The binder covers a largely hydrophobic surface of FliW, a flagellar assembly factor from Campylobacterota, where strands and loops offer aliphatic and aromatic side chains alongside backbone groups open to hydrogen bonding. All structures and outcomes here are computed rather than measured, so real binding may differ.

Target sequence: MQYQVKSTILGFESVECVELNEIDELFSTLRSCDGSVSFTLVNPYALREYSFNLPIAVRVLLDINEDSKVMVYNIAVIQDPLDESCINFLAPLIFNQDNATMAQAVLDVKNHPGLGLAEPIKKFKA

Starting binder: GKEVEKRLTKMFEELAKKLKLSPSQEKEATKAFKKFLKEREDDDELKYKITIPNMLMYIAQNQ

The binder's third helix supplies most of the starting interface. Its I50, M57 and Y58 pack around target L10, V77 and F12 respectively, while its N54, Q61 and N62 make hydrogen bonds. The loop after the first helix reaches target Q79, E84 and C86. Every substitution below is in the binder, and each mutant is built on and compared with the running best, initially the starting design.

## Mutant 1

With I50V, N54Y and Q61F, the design is expected to be a weaker binder. Before the change, binder I50 sits against target L10, L90, A91 and V106. Binder N54 hydrogen bonds to target Q104 and the L10 backbone, and binder Q61 to the target's I78 backbone. The mutant cannot be placed reliably, so reduced packing and the crowding of polar sites by rings are only possible causes.

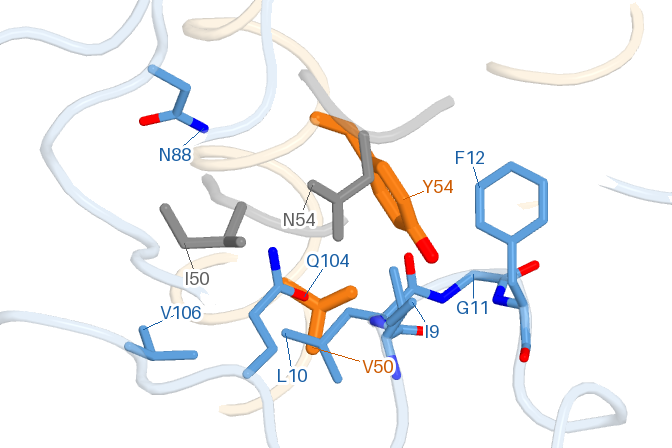
N54Y and I50V laid onto the earlier pose, with old side chains gray, new ones orange and target residues, including L10, F12 and Q104, blue. These views use one predicted model apiece and draw its polar contacts as dashes; the description keeps to bonds found in a majority of the models.

## Mutant 2

K18N with K49I is expected to give a weaker binder. Binder K18 originally hydrogen bonds to the target's A118 backbone, while binder K49 grazes target L117. Asparagine may be too short to keep that bond, but the new pose is uncertain and neither substitution is isolated.

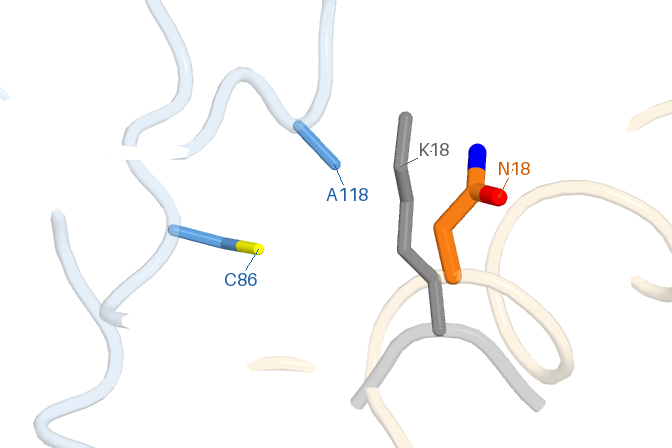
K18N beside target C86 and A118.

## Mutant 3

E26Y is expected to make a stronger binder. Neither glutamate nor tyrosine at this second-helix position touches the target consistently, so the contacts do not explain the gain. E26Y is carried forward in the new running best.

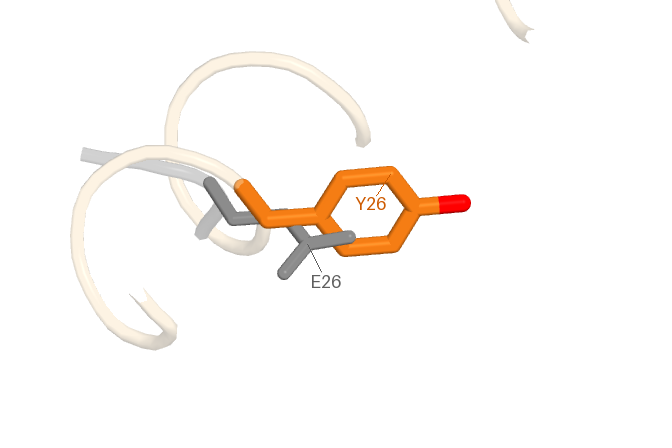
E26Y, with no target residue near enough to draw.

## Mutant 4

The mutant carrying L19I and Y58L is expected to be a much weaker binder. In the running best, the binder's loop residue L19 rests on target V77 and C86, and its Y58 lies against target F12, V37 and F39. One substitution moves a branch closer to the backbone and the other removes a ring. Either could disturb packing, and no dependable pose shows which.

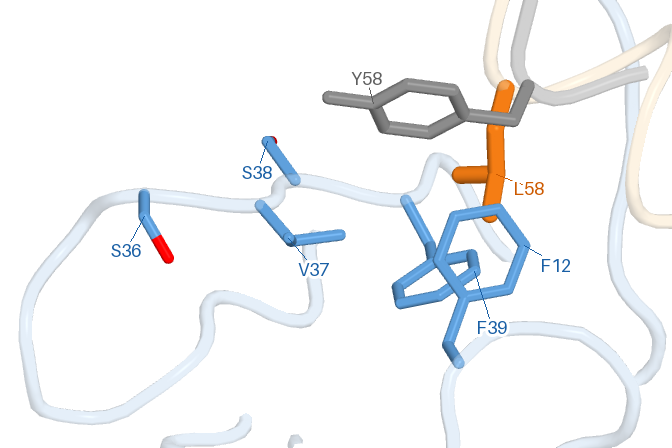
Y58L near target F12, V37 and F39.

## Mutant 5

A weaker binder is expected from N62L. Near the binder's C terminus, N62 hydrogen bonds to the backbone of target S38. A wholly nonpolar side chain may suit this polar spot poorly, although the mutant's placement is unresolved and the result does not establish that the bond itself is needed.

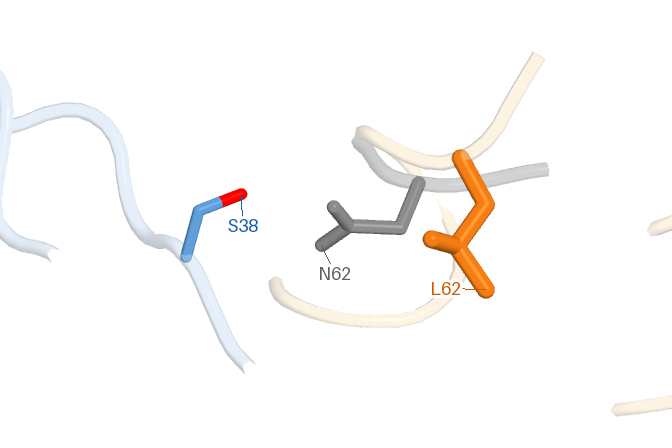
N62L next to target S38.

## Mutant 6

Together, L15F, Y58D and A60M are expected to produce a much weaker binder. Binder L15 only brushes target A118 and binder A60 meets target V77; both become bulkier. Aspartate replaces the ring facing target F12, V37 and F39, where burying a charge would probably be costly. No convincing complex emerges, and the three effects cannot be separated.

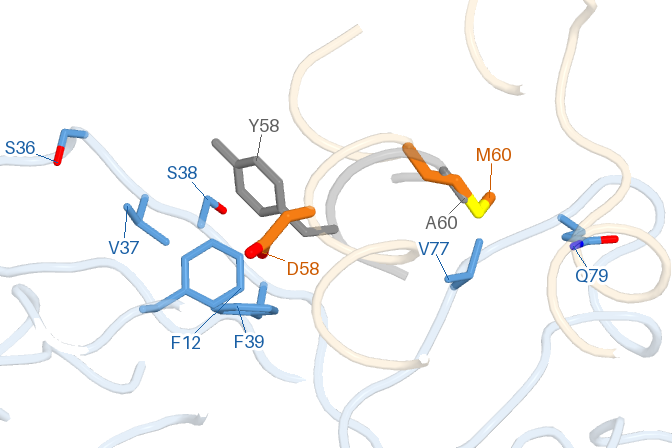
Y58D and A60M laid onto the earlier pose, near target F12, V37, F39 and V77.

## Mutant 7

L19F plus K47E is expected to yield a weaker binder. Binder F19 keeps the contacts with target V77, Q79 and C86 and adds A118, but binder E47 only skims target L10, against which lysine packs. Elsewhere, binder K18 gains a hydrogen bond to the target's A118 backbone, while binder M57 and A60 lose target C86 and V77 respectively. The lost packing may outweigh the additions.

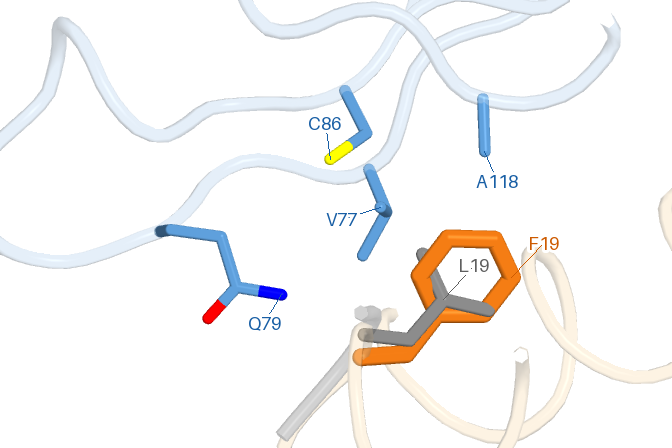
L19F among target V77, Q79, C86 and A118.

## Mutant 8

On its own, Y58L is expected to make a much weaker binder. Tyrosine's fit against target F12, V37 and F39 gives way to no well-defined pose. Leucine is hydrophobic too, which suggests that this patch needs the reach and flat face of a ring. Y58L could therefore account for mutant 4 without any harm from L19I.

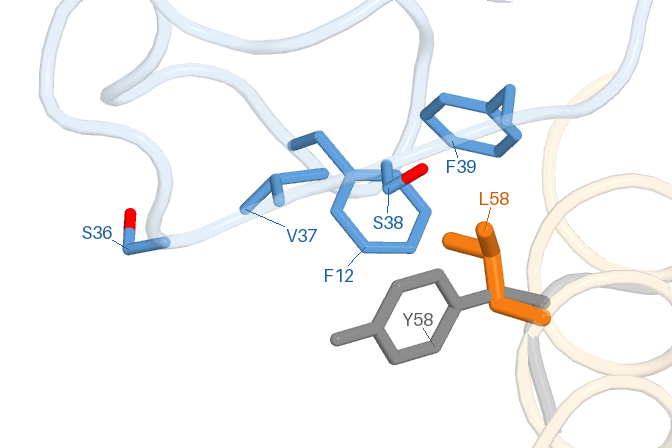
Y58L laid onto the earlier pose, facing target F12, V37 and F39.

## Mutant 9

The Q61N mutant is expected to be a weaker binder. Binder Q61 lies against target T40 and I78 and hydrogen bonds to the I78 backbone. Asparagine keeps the amide but is one methylene shorter, so it plausibly falls short of these partners, though the mutant's pose is too uncertain to confirm this.

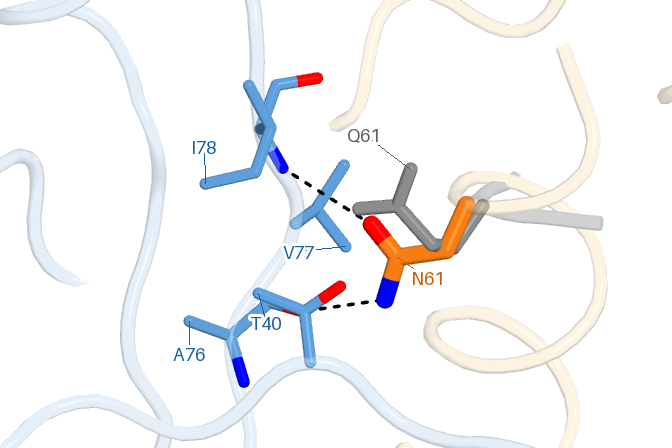
Q61N near target T40, V77 and I78.

## Mutant 10

Combining K20R, L46M and Y58F is expected to give a weaker binder. Binder R20 retains lysine's salt bridge to target E84 and adds hydrogen bonds to target Q79 and the D80 backbone. Binder M46 keeps target V106 and also reaches V109, while binder F58 holds target F12 and V37 but loses F39.

Nearby, binder M55 settles onto target G11 and F12, and binder Q61 leaves target I78 for the T40 backbone. The losses at target F39 and I78 may matter more than the gains, but no single substitution can be blamed.

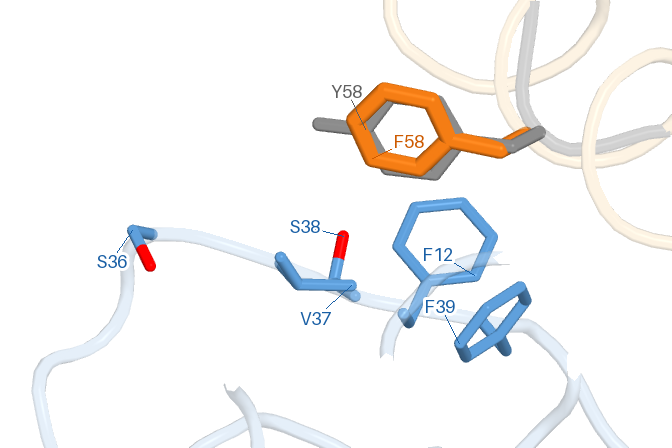
Y58F beside target F12, V37 and F39.

## Mutant 11

With M55E, a weaker binder is expected. Binder M55 has only glancing contact with target F12, and the mutant has no reliable placement. A negative charge may be unwelcome at the rim of this hydrophobic patch, but the contacts say little.

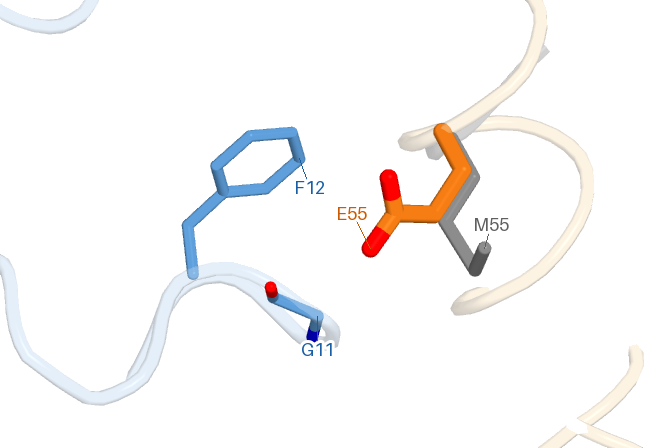
M55E near target G11 and F12.

## Mutant 12

L19M, K20L and L46F are together expected to make a much weaker binder. Leucine cannot form binder K20's salt bridge with target E84. The other substitutions reshape the side chains facing target V77 and C86 (binder 19) and target V106 (binder 46). Without a trustworthy pose, lost charge and poor fit cannot be told apart.

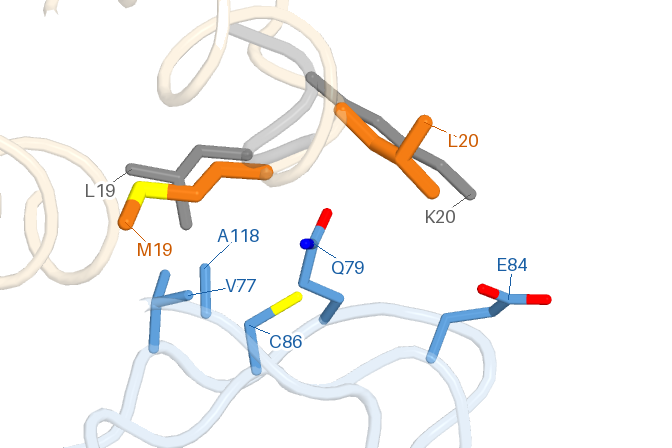
L19M and K20L near target V77, Q79, E84 and C86.

## Mutant 13

A much weaker binder is expected from L15W, I50V and Q61D. Tryptophan adds bulk near target A118, and valine trims the side chain resting on target L10, A91 and V106. Aspartate is shorter than glutamine and lacks its hydrogen-bond donor, which could cost the link to the target's I78 backbone. All three may contribute, but the bound arrangement is unresolved.

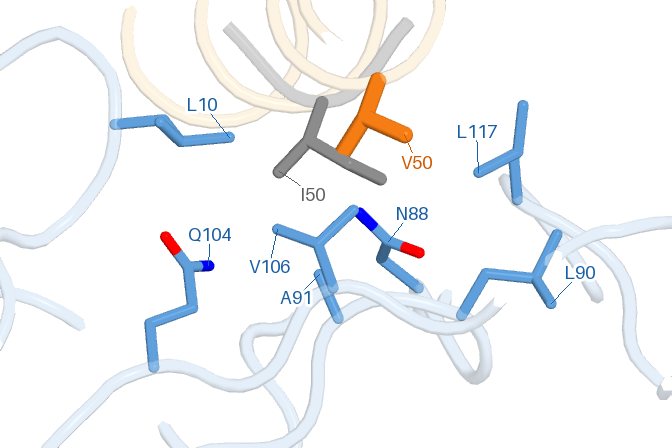
I50V among target L10, L90, A91 and V106.

## Mutant 14

The design with L15F, I50S and N54H is expected to be a much weaker binder. Phenylalanine enlarges a marginal contact with target A118, and serine puts a small polar group against target L10, A91 and V106. Histidine may not reproduce asparagine's bonds to target Q104 and the L10 backbone. These are inferences from the old contacts, since no clear new pose appears.

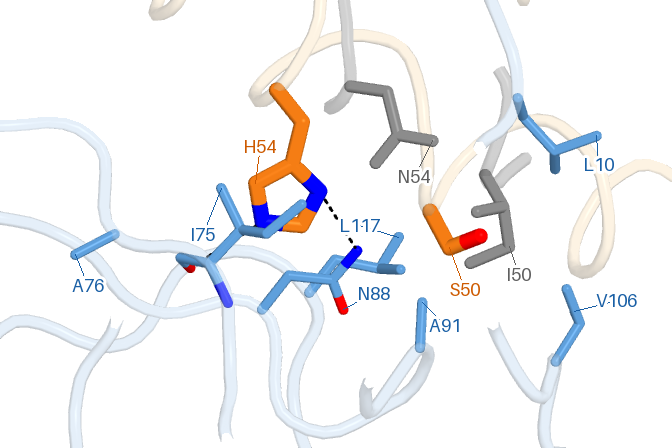
N54H and I50S near target L10, N88, A91 and V106.

## Mutant 15

With L19I, P53L and N62T, the design is expected to be a much stronger binder. Binder P53 packs only against target L117, whereas leucine also reaches target N88 and A118. Replacing proline also restores a backbone NH, which may steady the third helix.

Binder I19 stays on target V77 and C86, while the backbone hydrogen bond to target Q79 passes to binder K20, which also bonds to the target's D80 backbone. Binder L46 gains target V109. Against this, binder T62 loses the bond to target S38, and binder M57, A60 and Q61 lose packing with target N88, V77 and I78 respectively. P53L is a plausible contributor but is not tested alone. All three substitutions enter the running best.

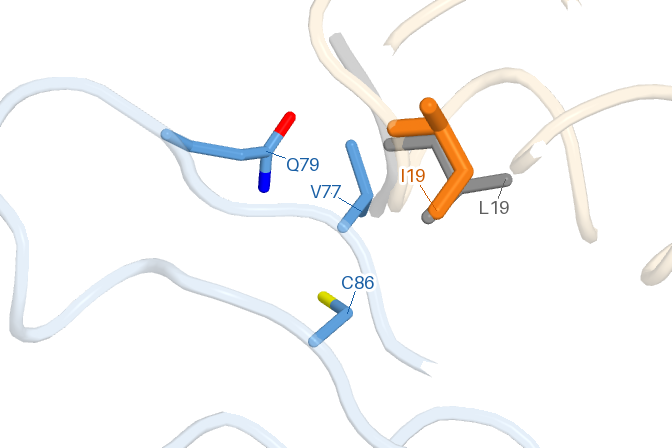
L19I beside target V77, Q79 and C86.

## Mutant 16

L46I with Y58F is expected to give a stronger binder. Both positions keep their partners: target V106, V109 and L117 for binder I46, and target F12, V37 and F39 for binder F58. The backbone of binder K18 gains a hydrogen bond to target Q79. The tyrosine hydroxyl appears dispensable here, and the ring retains target F39, unlike in mutant 10. Neither substitution can take sole credit, and both are kept.

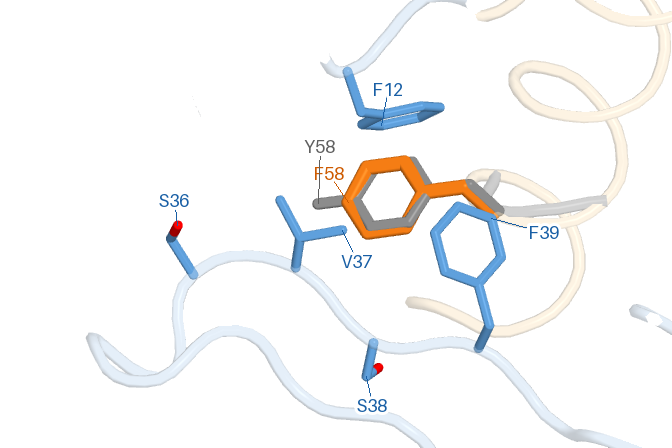
Y58F facing target F12, V37 and F39.

## What the predictions favor

The best design overall is mutant 16, carrying L19I, E26Y, L46I, P53L, Y58F and N62T. It is expected to be a much stronger binder than the start, and its interface is predicted with confidence.

Final binder: GKEVEKRLTKMFEELAKKIKLSPSQYKEATKAFKKFLKEREDDDEIKYKITILNMLMFIAQTQ

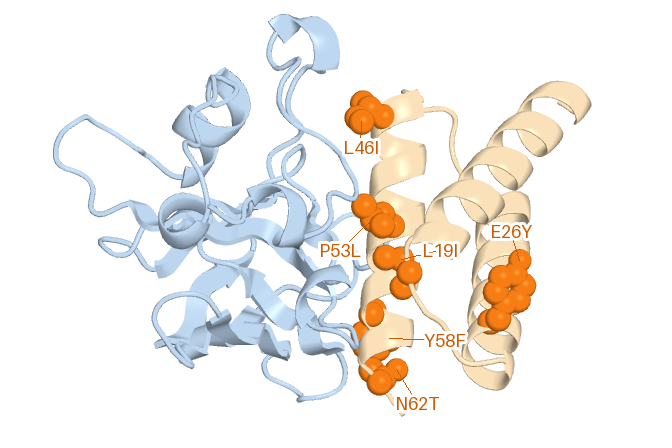
The final complex, with the target pale blue, the binder pale orange and side chains that differ from the start as orange spheres.

The predictions favor a hydrophobic face on the binder's third helix. The clearest preference is an aromatic ring at binder 58, against target F12, V37 and F39. In the best design, aliphatic side chains at binder 46, 50 and 53 cover target L10, V106 and L117, and binder M57 lies across target I75, V77 and I87.

Polar anchors complete this face: binder N54 bonds to target L10 and Q104, and binder Q61 has the length to reach target T40 and I78. In the binder's loop, the favored combination is a branched hydrophobic residue at 19, lysine at 20 and a backbone able to bond with target Q79. Tyrosine at binder 26 is also favored, for reasons the contacts do not reveal.

Single substitutions in the binder argue against leucine at 58 or 62, glutamate at 55 and a shorter amide at 61. Smaller residues at 50, rings at 54 and extra bulk at 15 also look unfavorable, though only in combination with other changes.